# Minibinder mutations against a C1q domain-containing protein

The target is a C1q domain-containing protein from Characoidei.

Target sequence: DESRTNVVFSASLRSFGNVGPFKTETTLKYSNVFTNVGKGYDSNTGTFTVPVSGVYLFMFYNHALGAKATYLTLTRNGQRVVTTGHHRNTFESSHNGANAITLQLMKGDKMCIRLWAENWVFDDDKNYTTFTGILLFTV

Starting binder: SDALFREGVRLFEQSNADPDDMLAIVAYLKRRSEGEDAALLQQLEQAARDMRRGDPGAAARALALIEQLRRRMESKTGLNQLGQLYAIARKYQ

All structures and binding effects here are computed, and none has been measured.

## Step 1: L23R

Binder L23, in helix 2, only grazes target F91. Arginine here is predicted to strengthen binding, and the variant becomes the parent, the design that further mutations build on. R23 lies against F91, while binder I25 and R31 gain contacts with target W120 and E92. Arginine's longer reach probably helps.

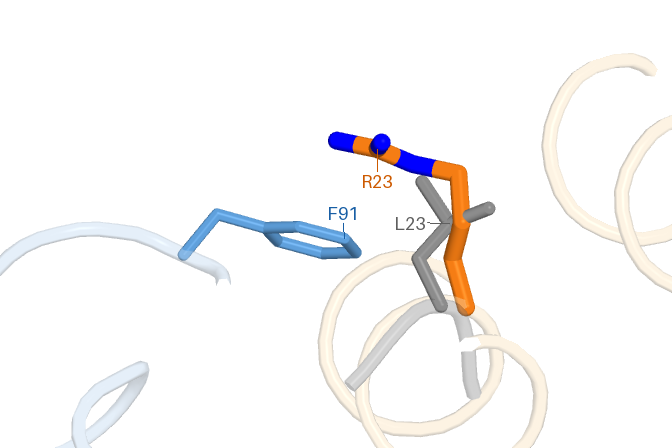
L23R beside target F91, with the old side chain gray, the new one orange and target residues blue. Dashes in these pictures mark polar contacts in a single prediction; the text follows the consensus of the predictions, so the two can differ.

## Step 2: E7R and E45R

Neither binder glutamate has a steady target contact. Computed binding falls sharply, with no reliable complex, so the parent stays. The contacts offer no explanation.

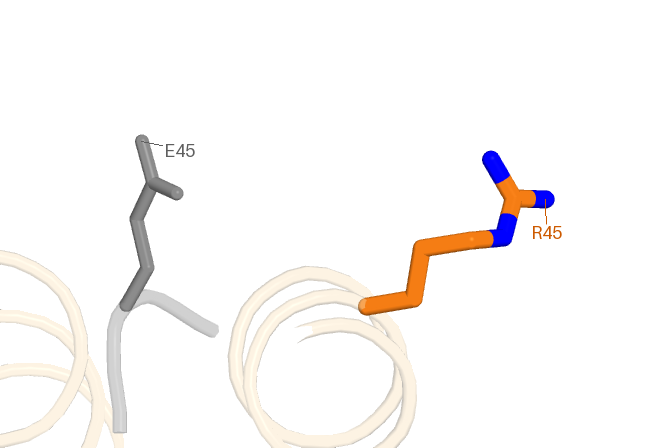
E45R overlaid on the parent's pose, with no target residue close enough to draw.

## Step 3: A17D and N80W

Binder A17 rests on target P21, and N80 lies against target F16 while hydrogen bonding to the S15 backbone. The calculation disfavors the pair, which is dropped. D17 hardly reaches P21, and W80 keeps the F16 contact without the hydrogen bond. Either loss could matter.

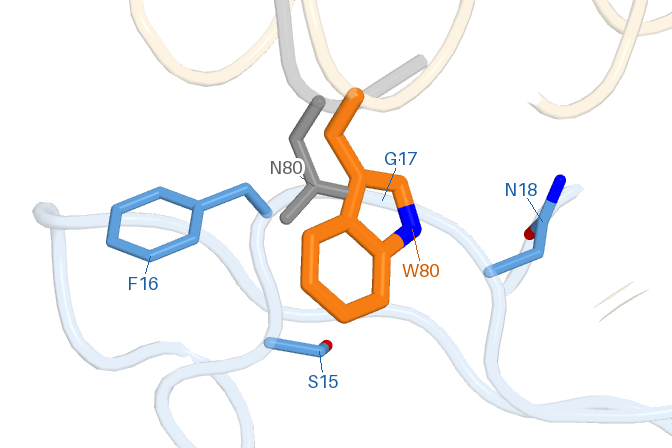
N80W with target S15, F16, G17 and N18.

## Step 4: I25L

Binder I25 sits against target W120. Leucine is predicted to weaken binding and is not kept. L25 touches both W120 and N18, but binder R31 loses target E92. Isoleucine's shape may seat helix 2 better.

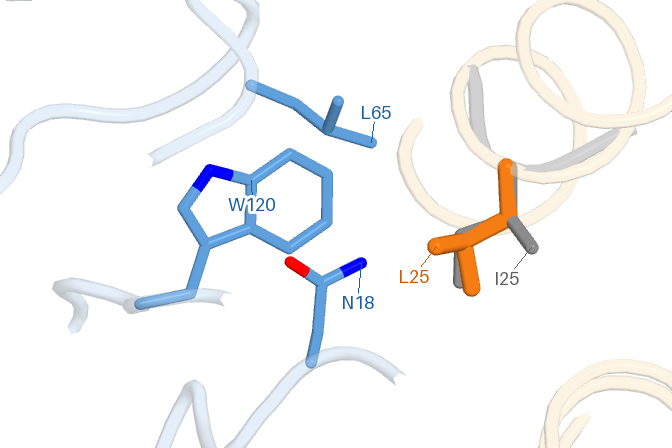
I25L with target N18, L65 and W120.

## Step 5: G8A and Q81M

Binder G8 has no steady target contact, and Q81, in helix 5, skims target F16, G17, N18 and F122. Computed binding goes up, making this the parent. M81 settles against G17 and F122, although some contacts elsewhere lapse. Methionine plausibly suits the aromatic surface, while A8, still off the interface, may stabilize helix 1.

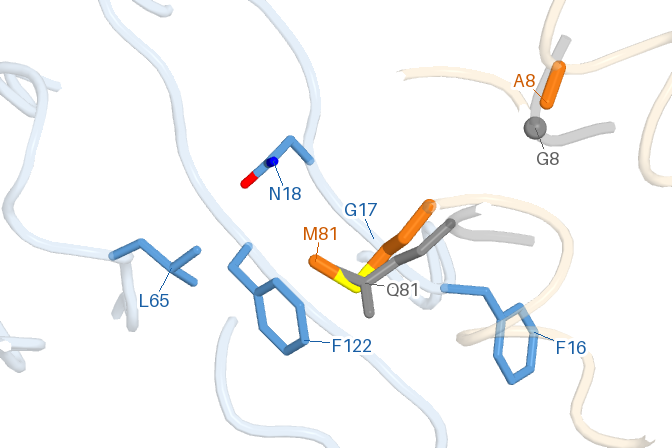
Q81M and G8A with target F16, G17, N18, L65 and F122.

## Step 6: F12Y, A17R and A24K

Binder F12 brushes target N18, G20 and F22, while A17 touches P21 and A24 touches W120. The set is strongly disfavored by the calculation and discarded. No dependable pose emerges. Long cationic side chains may fit poorly near target K68, but no mutation can be singled out.

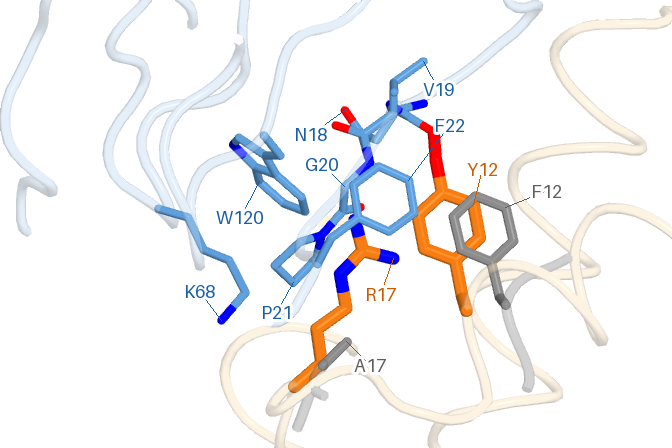
F12Y and A17R with target N18, G20, P21, F22, K68 and W120.

## Step 7: D20Q, I25M and T77S

Binder D20 contacts target F91, I25 contacts W120, and T77 contacts F16 and D124. Computed binding goes down, and the parent stands. M25 holds W120, but Q20 and S77 barely meet the target. Looser packing, including the loss of threonine's methyl group, may be responsible.

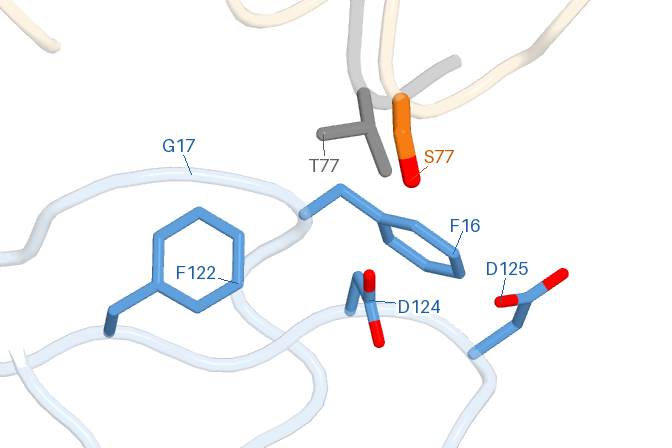
T77S with target F16, F122, D124 and D125.

## Step 8: D21L and T77N

Binder D21 lies against target W120 and forms a salt bridge with K68, while T77 touches F16 and D124. These mutations are computed to be very unfavorable and are dropped. The binder has no credible placement. Leucine cannot pair with K68, a plausible cause, though N77 may contribute.

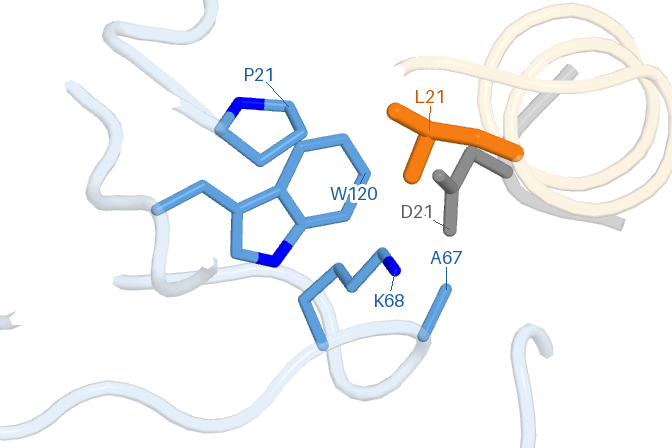
D21L with target P21, A67, K68 and W120.

## Step 9: L11Q, E45R and L85A

Binder L11 grazes target F22, while E45 and L85 have no steady partners. The trio is predicted to strengthen binding and becomes the parent. R45 forms a salt bridge with target E92, Q11 and A85 make no steady contacts, and binder F12 gains P21 and W120. Charge pairing is a likely benefit, though it is not isolated. E45R also appears in step 2, so its effect may depend on the accompanying residues.

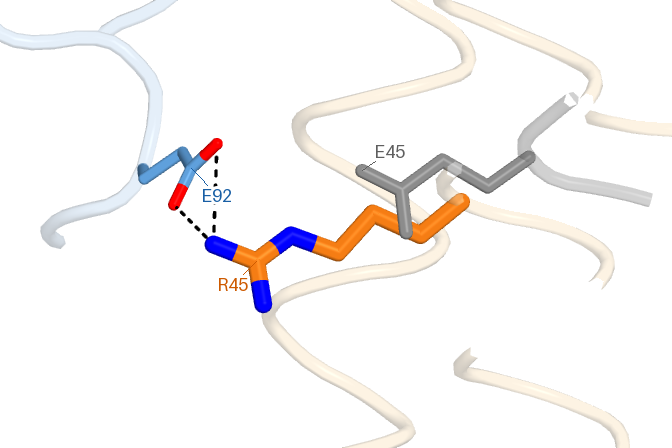
E45R with target E92.

## Step 10: F12I and N80D

Binder F12 contacts target P21 and W120. N80 lies on target F16 and hydrogen bonds to the backbone of S15 and F16. Computed binding drops steeply, leaving the parent in place. I12 only brushes G20, and D80 touches F16 without either bond. Aspartate lacks asparagine's hydrogen bond donor, which may compound the lost aromatic packing.

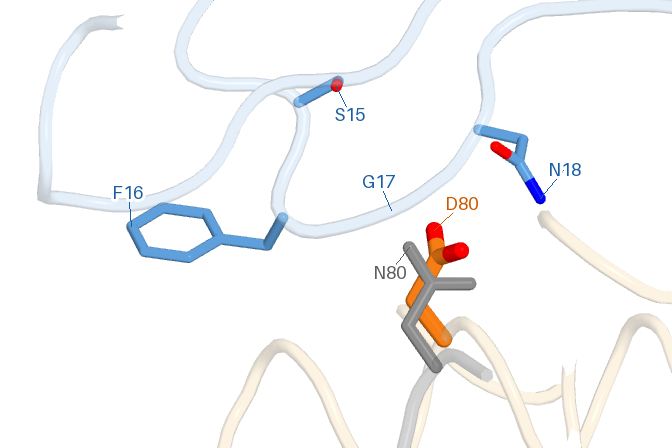
N80D with target S15, F16, G17 and N18.

## Step 11: Y28D and R32W

Binder Y28 hydrogen bonds to target H63 and nestles against L65, S94 and F122. R32 pairs with target D124, near the like charge of K126. The calculation strongly disfavors this variant, and it is set aside. No convincing complex forms, probably because both a well-fitted ring and a salt bridge are removed.

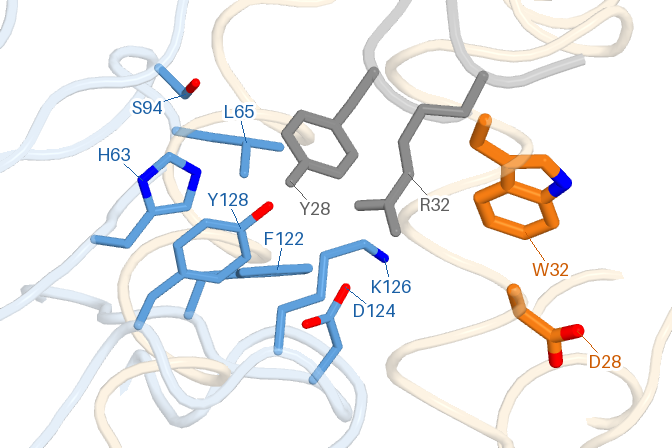
Y28D and R32W overlaid on the parent's pose, with target H63, L65, S94, F122, D124 and K126.

## Step 12: N80L

Binder N80 hydrogen bonds to the backbone of target S15 and F16. Leucine alone is predicted to weaken binding greatly and is not adopted. L80 still touches F16 but cannot make those bonds, and binder N16, Y28 and R32 also lose polar contacts. The amide seems to provide anchoring that a similarly sized nonpolar group cannot.

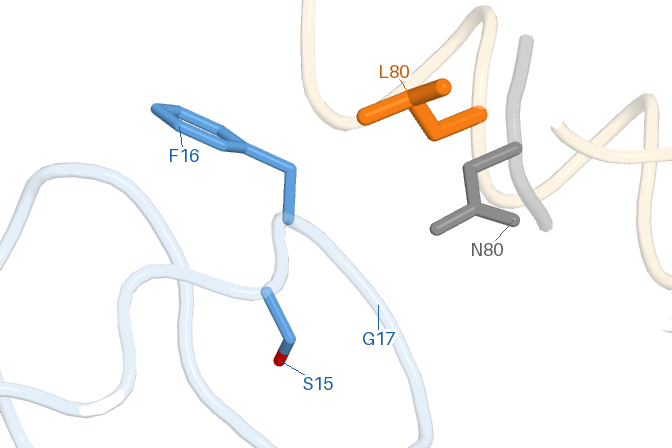
N80L with target S15, F16 and G17.

## Step 13: A24S, A27D and R31Y

Binder A24 touches target F91, A27 touches E92, and R31 hydrogen bonds to the E92 backbone. Computed binding goes far down, so the parent is retained. S24 contacts W120, Y31 has no steady partner, and D27 sits near E92, which loses its salt bridge to binder R23. Repulsion between the two acids is a likely contributor.

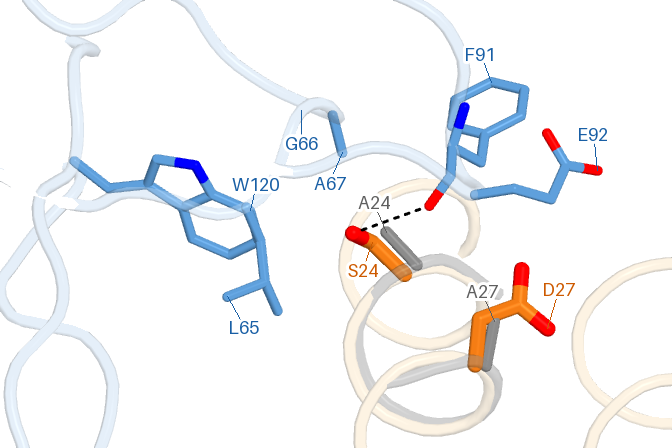
A24S and A27D with target L65, F91, E92 and W120.

## Step 14: R23W and M81E

Binder R23 lies on target F91 and pairs with E92, while M81 rests on F122. The combination is computed to be highly unfavorable and goes no further. Its pose is unreliable. Losing a salt bridge and placing a charge against an aromatic ring could each be costly.

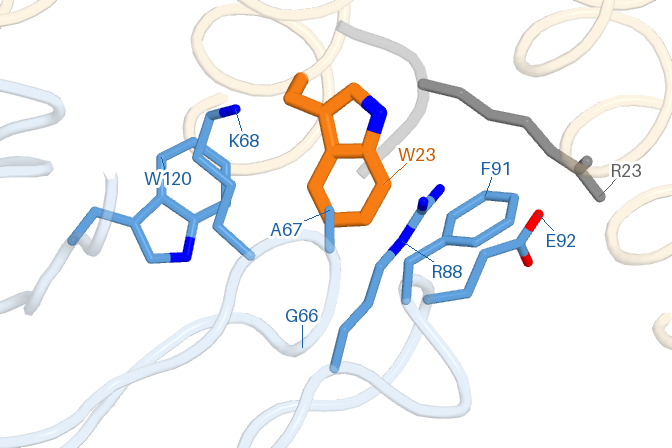
R23W overlaid on the parent's pose, with target K68, R88, F91, E92 and W120.

## Step 15: N16E, K76M and N80Y

Binder N16 hydrogen bonds to target K68 and E118. K76 and N80 both touch target F16, with N80 also bonding to the backbone there. The calculation disfavors the set, and the parent stays. M76 and Y80 keep contact with F16, but the hydrogen bonds at positions 16 and 80 disappear, which may explain the decline.

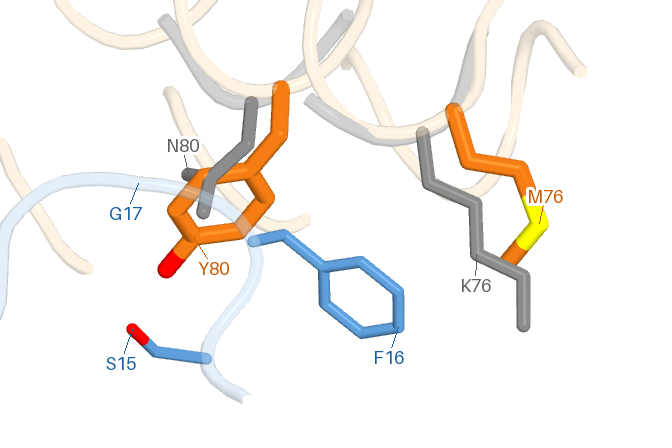
N80Y and K76M with target S15, F16 and G17.

## Step 16: R23L and K76P

Binder R23 contacts target F91 and E92, and K76 touches F16. Computed binding falls substantially, and neither mutation is kept. L23 and P76 retain the aromatic contacts, but position 23 loses its salt bridge with E92. The reversal of step 1 probably hurts, and proline may also distort helix 5.

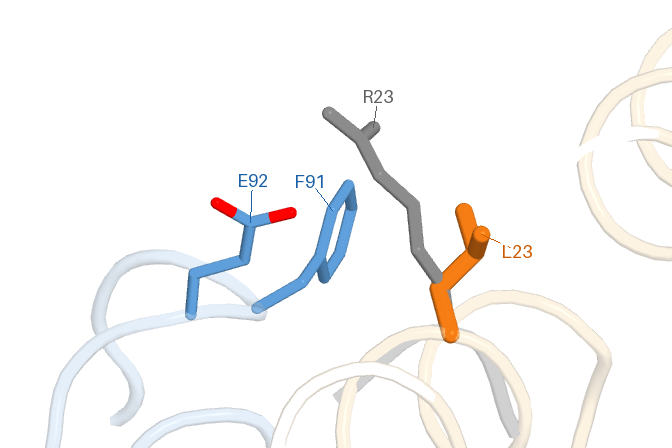
R23L with target F91 and E92.

## Step 17: A17D and Q84H

Binder A17 now just grazes target K68, and Q84 hydrogen bonds to the side chain and backbone of target N18. The pair is favored by the calculation and carried forward. D17 rests on P21 and forms a salt bridge with K68. H84 keeps a hydrogen bond to N18 and adds contact with W120, which binder F12 loses. Either mutation could help, and the result with A17D in step 3 may reflect N80W or the different parent.

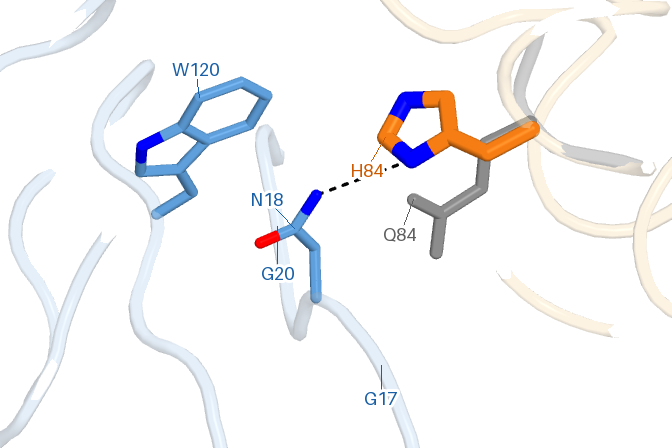
Q84H with target G17, N18, G20 and W120.

## Final design

The step 17 variant is the best overall, with a confidently modelled interface and much stronger predicted binding than the start. It carries G8A, L11Q, A17D, L23R, E45R, Q81M, Q84H and L85A.

Final binder: SDALFREAVRQFEQSNDDPDDMRAIVAYLKRRSEGEDAALLQQLRQAARDMRRGDPGAAARALALIEQLRRRMESKTGLNMLGHAYAIARKYQ

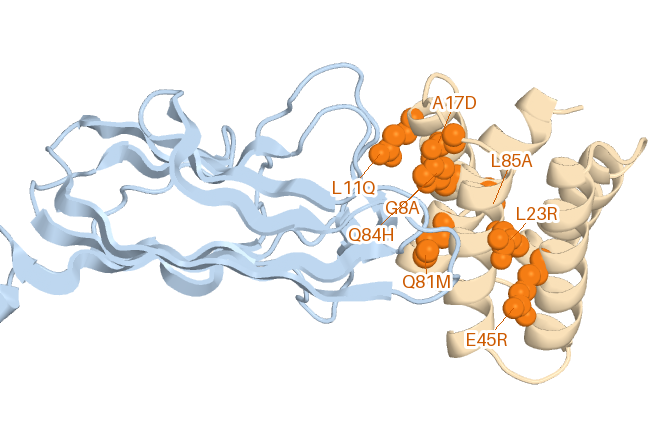
The final complex, with the target pale blue, the binder pale orange and mutated side chains as orange spheres.

## What the target wants

The predictions favor a close-fitting nonpolar and aromatic center. Binder I25 covers target L65 and W120, Y28 meets H63, L65 and F122, and T77 and M81 rest on F122. H84 combines contact with W120 and a hydrogen bond to N18. Position 80, beside target F16, prefers asparagine, as every variant replacing it is disfavored.

Around this center, the predictions favor complementary charges. Binder D17 and D21 pair with target K68, D18 and D20 with R88, R23, R45 and R49 with E92, and R32 with D124.

The calculations argue against leucine at binder positions 25 and 80. With less certainty, since the evidence comes from combined mutations, they also argue against acids near target E92 or F122, replacing the small A24, putting proline in helix 5, and removing the salt bridges at binder positions 21, 23 and 32.